Designing a nanobody against ACR123Cp

A helix-borne arginine, with aromatic side chains of the binder gathered around it, marks the site on ACR123Cp from Eremothecium that this nanobody addresses. The site spans two helical stretches and mixes positive charges with hydrophobic residues. All structures and binding effects described here are computed, and none has been measured.

Target sequence: MTQTKTADYTVSTLGGDDVRLLVTMPVELTASKKVPVSIVVSGRCDGVNEELAATVYGVPYKGSDVVTSVLLDTADNRIRDFGSTFCRVLVKKVGLPCYVSVSSSVGRMLDSGDQLAVIRKALEHLTS

Starting nanobody: EVQLVESGGGLVQAGGSLRLSCVASGIDDDDMFLAWYRQPPGNERDWVATILNGLTDYADSVKGRFTVSRDNAKNTLYLQMNSLEPEDTATYYCWDYLGGIWGQGTLVTVSS

Modelled complex:
Amino acid sequence: MTQTKTADYTVSTLGGDDVRLLVTMPVELTASKKVPVSIVVSGRCDGVNEELAATVYGVPYKGSDVVTSVLLDTADNRIRDFGSTFCRVLVKKVGLPCYVSVSSSVGRMLDSGDQLAVIRKALEHLTS
Amino acid sequence: EVQLVESGGGLVQAGGSLRLSCVASGIDDDDMFLAWYRQPPGNERDWVATILNGLTDYADSVKGRFTVSRDNAKNTLYLQMNSLEPEDTATYYCWDYLGGIWGQGTLVTVSS
Repeated sequence: MTQTKTADYTVSTLGGDDVRLLVTMPVELTASKKVPVSIVVSGRCDGVNEELAATVYGVPYKGSDVVTSVLLDTADNRIRDFGSTFCRVLVKKVGLPCYVSVSSSVGRMLDSGDQLAVIRKALEHLTS
Repeated sequence: EVQLVESGGGLVQAGGSLRLSCVASGIDDDDMFLAWYRQPPGNERDWVATILNGLTDYADSVKGRFTVSRDNAKNTLYLQMNSLEPEDTATYYCWDYLGGIWGQGTLVTVSS
């Protein structure tokens, strides 16, 4: 039985809104190559009904390449592009299949600093 | 093998400008995820700026004065530092998030 763990983190944005990261991953990143890392990015955690706007799946490909597929797409290109960049970087860092899901409440991230802060926070926690 | 080599440090007067370079050899990837950190004398390393593709982010203390950029033809990260203050005196390091490696650093001294 492959063991997994789930944790959440909060990243403060420049606009004052918080972004929540819900991370599910194998307890030992090197224990299995088949158990994916899953991250859900949502805005405020103020309700039980968060709508997902995009889900991107990525797998390692030969060398340092990553193959991604958009499983749930959105009309907001910024959300899809953020999810895709996040997923590619995540797969490159951990060498495992990854899912990145982004809720609609995140879709109006207006500057690149907030996007980078979320990605940085995720990588730091996965490798610490 | 990925290697990071910083250059461009030196002595500059307050109010001046300096441009640092970080050459990332062994990386052939458009998804370079790099940062600048700095270590003031006797202190810990502090984050300065990060770039991933076209996304950038800056520490509050340098926002508006420092700019990161990348040369698309070369695997080189730049840090343009303007309006330098004595508090910017530090050894500046390049960091690769994906490879988990540091450069050796380049010293910047800002004199009043």

Residues are numbered sequentially along each chain, without an antibody numbering scheme. The arginine is the target's R120, which shares a stretch with Q115, L116, A117, I119 and L123. The other stretch supplies T85, R88, V89, K92 and K93.

In the starting model, the binder's CDR1 pairs D29 with K92 and D31 with both R88 and K92, while F33 lies across the hydrophobic residues. CDR2 gathers around the target's L116, framework residue W47 rests against R120, and CDR3 meets K93. Each trial edits the incumbent, the best design so far, and every edit names a binder residue.

Trial 1. Relative to the incumbent, D29L with L55T makes the predicted interaction much weaker. D29 in CDR1 forms a salt bridge with the target's K92, which leucine cannot do. L55 in CDR2 covers the target's S112, Q115 and L116, and threonine is shorter and more polar. The variant has no reliable pose, so either loss could be responsible.

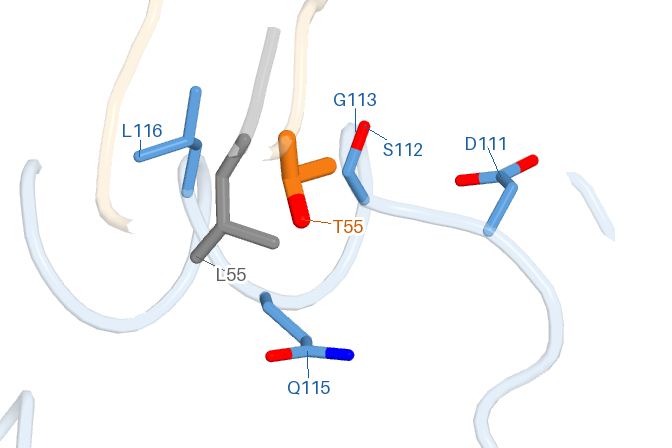
L55T near target S112, Q115 and L116, with the variant laid onto the earlier design's pose, the old side chain in gray, the new in orange and target residues in blue. Only one of the repeated predictions is pictured each time, with dashes for its possible hydrogen bonds; some don't hold up in repeat predictions, and the text doesn't count them.

Trial 2. For D29N with L55F, the predicted call is a large reduction in binding. Asparagine keeps the shape of D29 but lacks the charge that attracts the target's K92, while phenylalanine brings a rigid ring to position 55. Again the complex cannot be modelled with confidence. Both variants so far remove the charge at 29, but both also change 55, so the cause stays open.

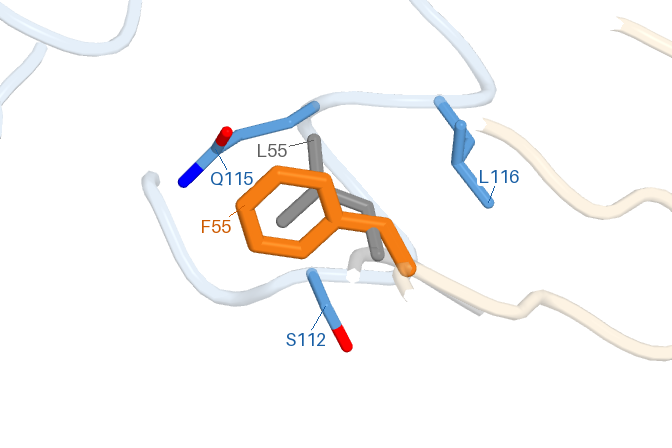
L55F beside target S112, Q115 and L116.

Trial 3. The variant with D57R and L98Y is predicted to bind far worse. D57 in CDR2 lies against the target's G113 and L116, and L98 in CDR3 against K92 and K93. Arginine reverses a charge near a positive surface, and tyrosine needs more room than leucine. Either could disturb docking, but no dependable pose is available to check.

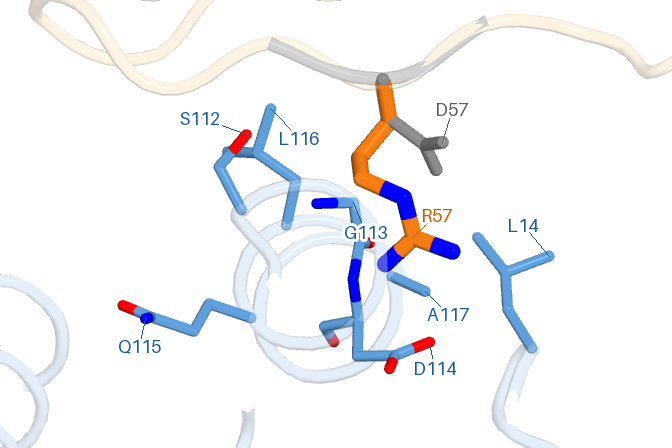
D57R near target G113, L116 and A117, with the variant laid onto the earlier design's pose.

Trial 4. Together, L55V and G100P weaken the predicted interaction greatly. V55 keeps the target's S112 and L116 but loses Q115, and the binder's F33 picks up L116. In CDR3, G100 only grazes the target's K93, and P100 makes no lasting contact. These shifts seem small for such a drop. Proline may distort the loop, though the pairing leaves that unproven.

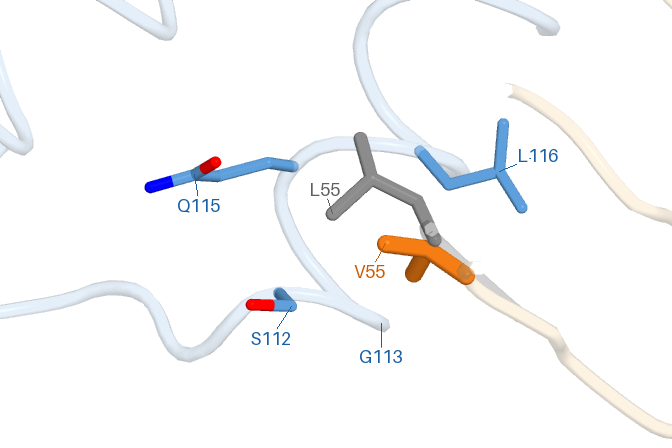
L55V beside target S112, Q115 and L116.

Trial 5. The predicted call on G100A is essentially no change in binding. Alanine brushes the target's K93 as lightly as glycine does, so the added methyl group appears to be tolerated without finding anything useful to do. The starting design remains the incumbent.

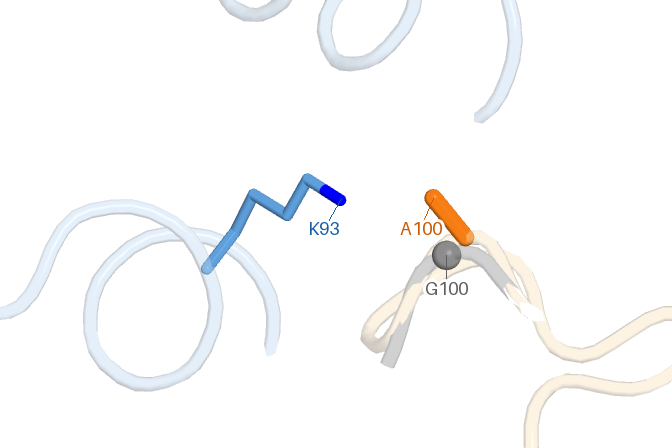
G100A beside target K93.

Trial 6. With D31N and I51F, the interface is predicted to bind worse. N31 still leans on the target's K92 but gives up the salt bridges to R88 and K92. In CDR2, I51 has only a faint contact with the target's L116, and F51 has no consistent one. The lost charge is the more visible explanation, although the bulkier F51 could also unsettle its loop.

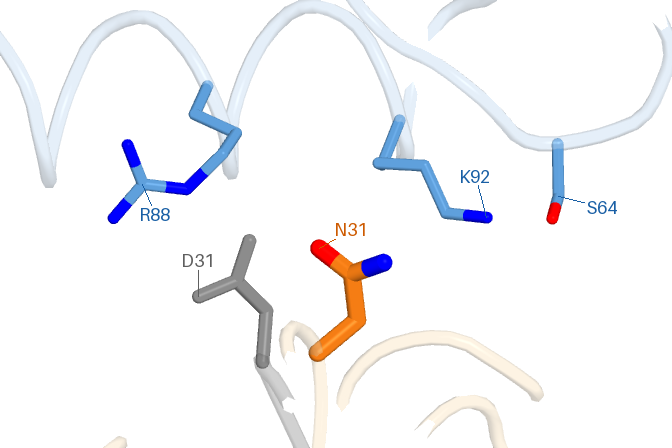
D31N beside target R88 and K92.

Trial 7. Against the incumbent, L52N with L98R gives a much weaker predicted interaction. L52 in CDR2 spans both helical stretches, touching the target's T85, V89, L116 and I119, and asparagine is a polar substitute in that largely hydrophobic spot. R98 would bring positive charge toward the target's K92 and K93. Both look unfavorable, but the pose is too uncertain to tell them apart.

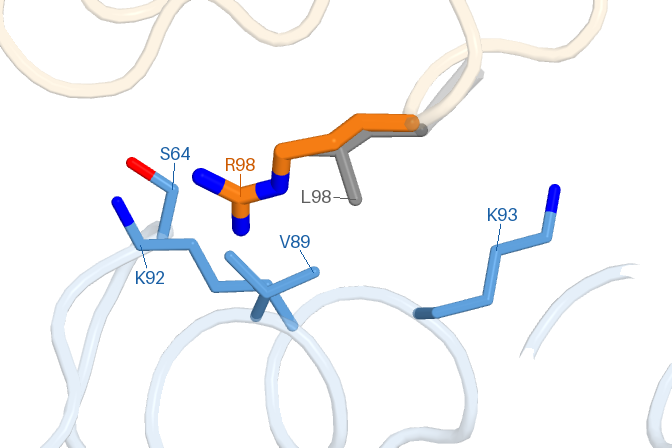
L98R near target V89, K92 and K93, with the variant laid onto the earlier design's pose.

Trial 8. For L52I with Y97Q, the prediction is sharply reduced binding. Isoleucine is as hydrophobic as L52 but branches closer to the backbone. Glutamine removes the ring of Y97, a CDR3 residue that rests against the target's R120 and makes a backbone hydrogen bond with K93. No trustworthy pose emerges, so contacts cannot assign the loss to either edit.

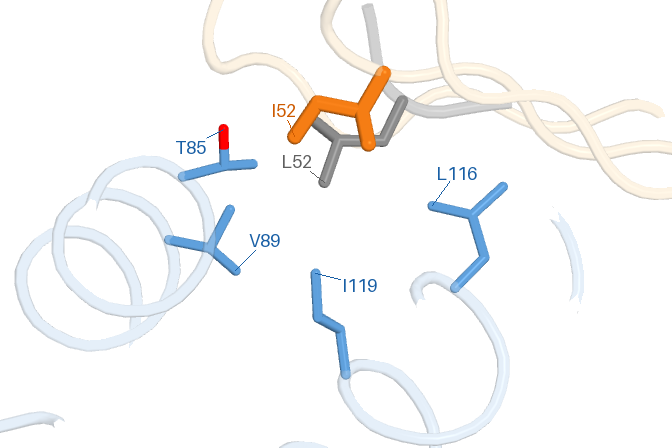
L52I beside target T85, V89, L116 and I119.

Trial 9. The variant carrying L55M and Y97E is predicted to bind better. M55 keeps the target's S112 and Q115 while releasing L116, which the binder's F33 now touches. E97 retains the backbone hydrogen bond with K93 and gives up the contact with R120. The binder's D31 and L98 both reach the target's V89, and D31 lies less closely against K92. A flexible methionine and an extra negative charge plausibly suit this site, but neither can take the credit alone. Both edits enter the new incumbent.

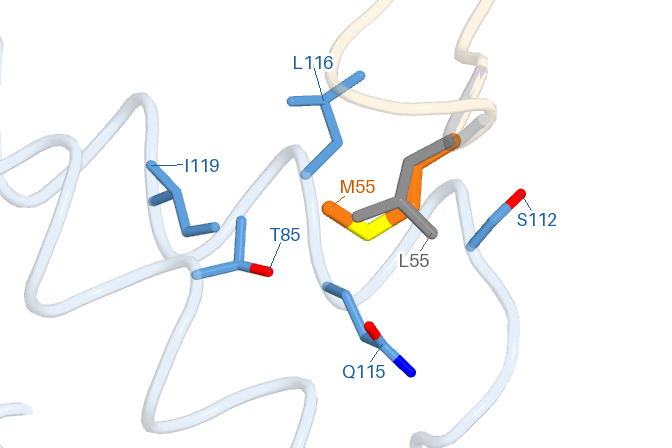
L55M beside target S112, Q115 and L116.

Trial 10. Compared with this incumbent, D31Y makes the predicted interaction weaker. Tyrosine hydrogen-bonds to the target's R88 and lies against R88, V89 and K92, but both salt bridges disappear, and the binder's L98 loses V89. Taken with D31N, this suggests that negative charge serves position 31 better than a neutral side chain, even one with broad contact.

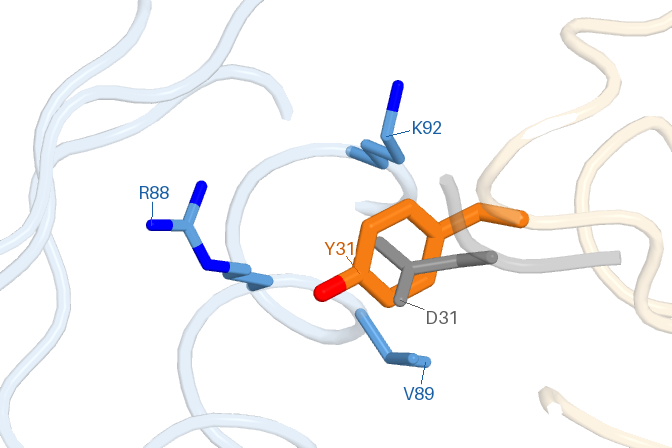
D31Y beside target R88, V89 and K92.

Trial 11. The predicted call on L52T is a large loss of binding. Where leucine nestles among the target's T85, V89, L116 and I119, threonine only skims V89 and L116. The binder's D31 shifts from V89 toward K92, and L98 also leaves V89. This single edit isolates position 52, and the likely lesson is that a short, polar side chain leaves the hydrophobic center underfilled.

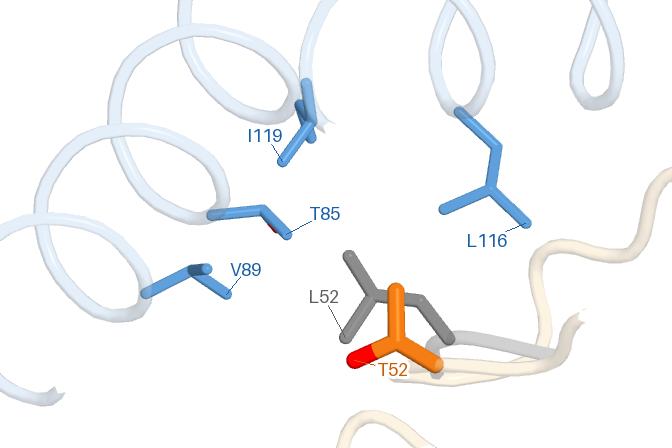
L52T beside target T85, V89, L116 and I119.

Trial 12. The D28I variant is predicted to bind worse. D28 in CDR1 sits near the target's D65, and isoleucine removes that like-charge pairing without making a stable contact of its own. The binder's D57 gains a salt bridge with R120, while T50 loses R120 and D31 loses V89. These mixed changes do not clearly explain the decline.

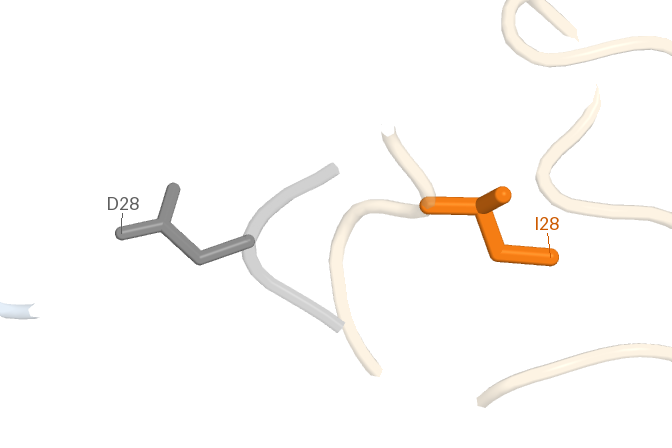
D28I, with the old binder laid onto the new pose and no target residue close enough to draw.

Trial 13. Relative to the incumbent, L52I with L98N makes the predicted interaction far weaker. I52 keeps the target's T85, V89 and L116 but misses I119. N98 preserves the backbone hydrogen bond with K93 but no longer lies against V89, K92 and K93. The binder's N53 gains a hydrogen bond to T85, while D31 loses V89 and T50 loses R120. Poorer packing probably matters, though the edits cannot be separated.

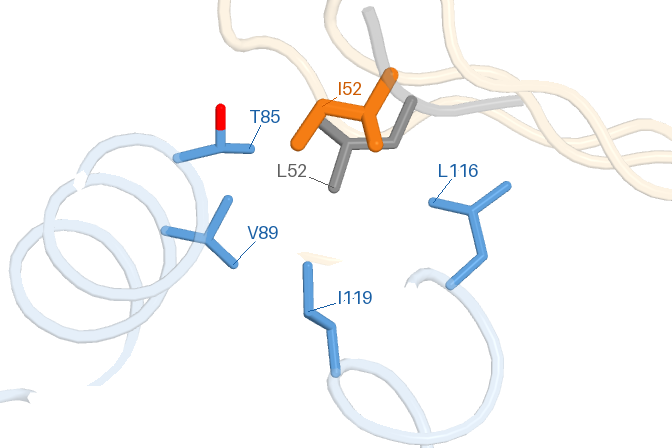
L52I among target T85, V89, L116 and I119.

Trial 14. For M55T, the predicted call is reduced binding. Threonine keeps the target's S112 and trades Q115 for L116. Elsewhere, the binder's L52 loses I119, T50 loses R120, and D31 moves from V89 toward K92. A short, branched residue at 55 may seat CDR2 less well, which would also fit the earlier variants containing threonine or valine there.

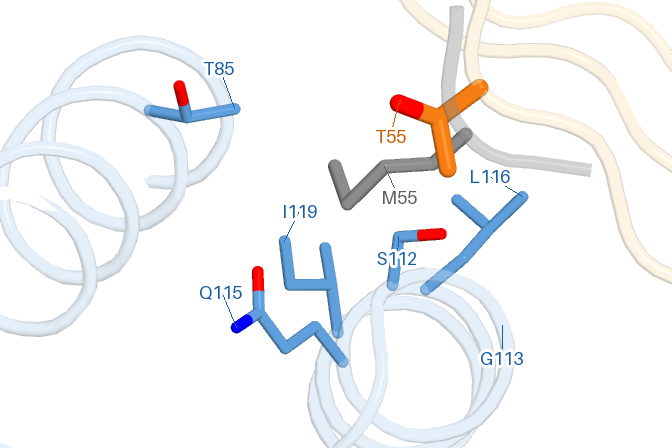
M55T beside target S112, Q115 and L116.

Trial 15. With F33V, the interface is predicted to bind better. In CDR1, F33 touches the target's V89, L116, I119, R120 and L123, whereas valine keeps only V89 and L123. Salt bridges appear from the binder's D57 to R120 and from D29 to K92, and D31 shifts from V89 to K92. D57 leaves G113, and L98 loses its backbone hydrogen bond with K93. Removing the ring may let the charged partners settle closer together. F33V joins L55M and Y97E in the incumbent.

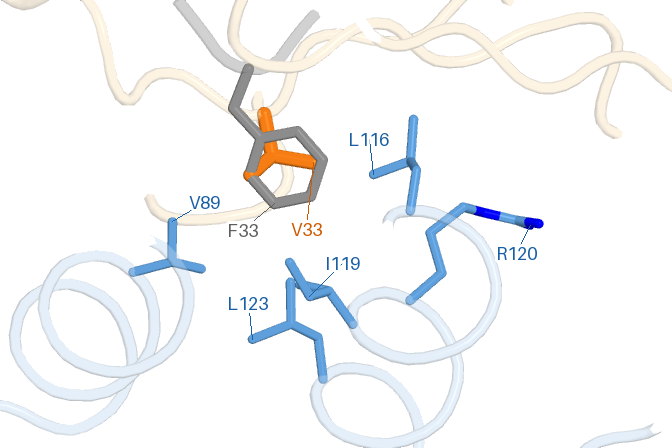
F33V beside target V89, L116, I119, R120 and L123.

Trial 16. N53R leaves the predicted interaction neither stronger nor weaker than the incumbent's. N53 in CDR2 makes only glancing contact with the target's T85 and R88. Arginine puts a like charge near R88 at no evident cost, perhaps because a long side chain at the rim can turn toward solvent. The edit is not kept.

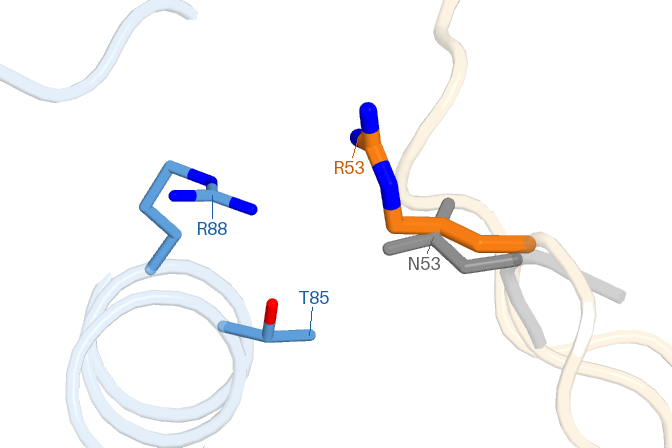
N53R beside target T85 and R88.

Trial 17. The predicted call on D28I with N53R is about the same binding. Neither residue at 28 holds a contact with the target, and R53 rests against T85 while staying near R88. The binder's D31 loses its salt bridge with K92, and E97 loses its contact with L123. The earlier penalty for D28I is not apparent here, so it may depend on the surrounding design. Neither edit is kept.

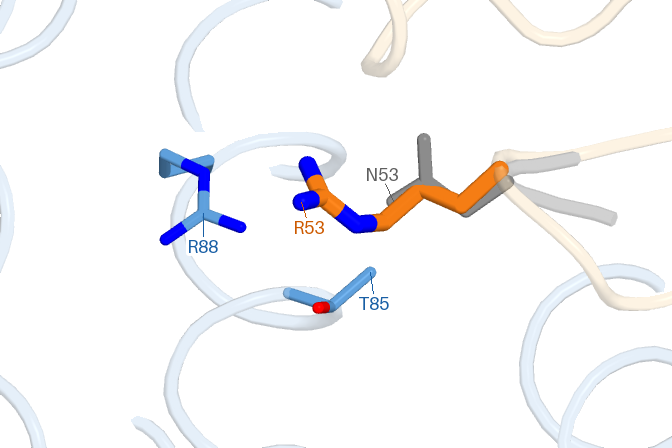
N53R next to target T85 and R88.

Trial 18. The G100S variant is predicted to bind no differently. Serine adds a hydrogen bond to the target's K93 where glycine has no regular contact, while the binder's L98 loses V89. The two changes may cancel, or an exposed hydrogen bond may be worth little in competition with water. The incumbent stands.

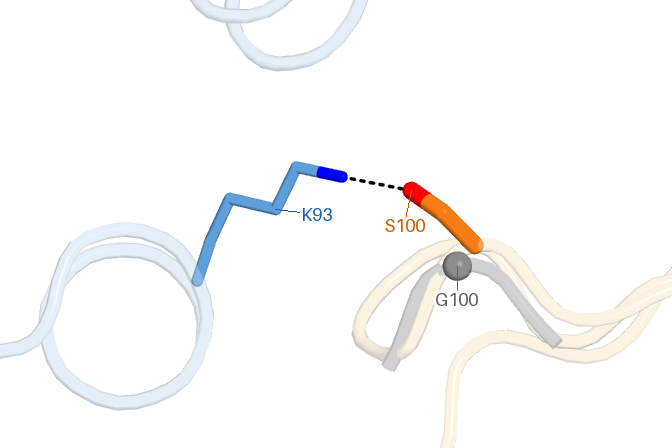
G100S beside target K93.

The best design overall comes from trial 15. It carries F33V, L55M and Y97E, has a confidently modelled interface, and is predicted to bind better than the starting nanobody.

Final nanobody: EVQLVESGGGLVQAGGSLRLSCVASGIDDDDMVLAWYRQPPGNERDWVATILNGMTDYADSVKGRFTVSRDNAKNTLYLQMNSLEPEDTATYYCWDELGGIWGQGTLVTVSS

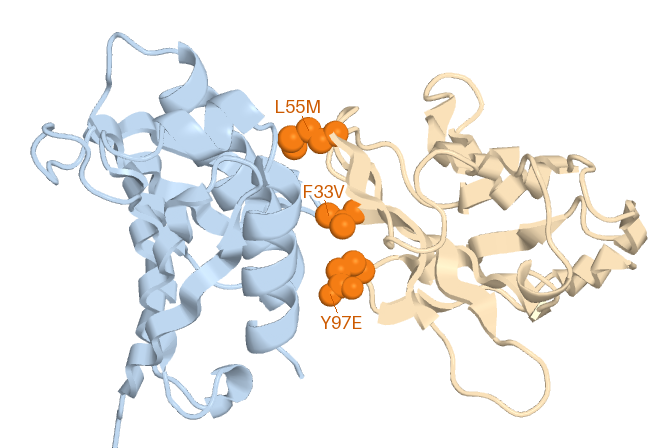
The whole final complex, with the target in pale blue, the binder in pale orange and the side chains that differ from the start as orange spheres.

The predictions favor a well-fitted hydrophobic center bordered by negative charge. At the center, the binder's L52 contacts the target's T85, V89, L116 and I119, and every variant replacing it scores as a far weaker predicted binder, though only threonine is tested alone. L98 covers V89, K92, K93 and L123, and also looks worth keeping, on evidence from paired edits. Position 33 does better with valine than with phenylalanine. Position 55, which meets L116 in the final model, prefers methionine to threonine.

Around that center, the binder's D29 pairs with the target's K92, D31 with R88 and K92, D57 with R120, and E97 with K93, while W47 and T50 rest against R120. The support for an acidic side chain is most direct at 31. Positions 53 and 100 tolerate some change without predicted gain.

The predictions argue against shortening or reshaping L52, placing short branched residues at 55 and neutralizing D31. Less certainly, they disfavor removing the charge at 29, arginine at 57 or 98, and proline at 100. What they favor on this target is a snug fit that leaves room for salt bridges, even when that means a smaller side chain.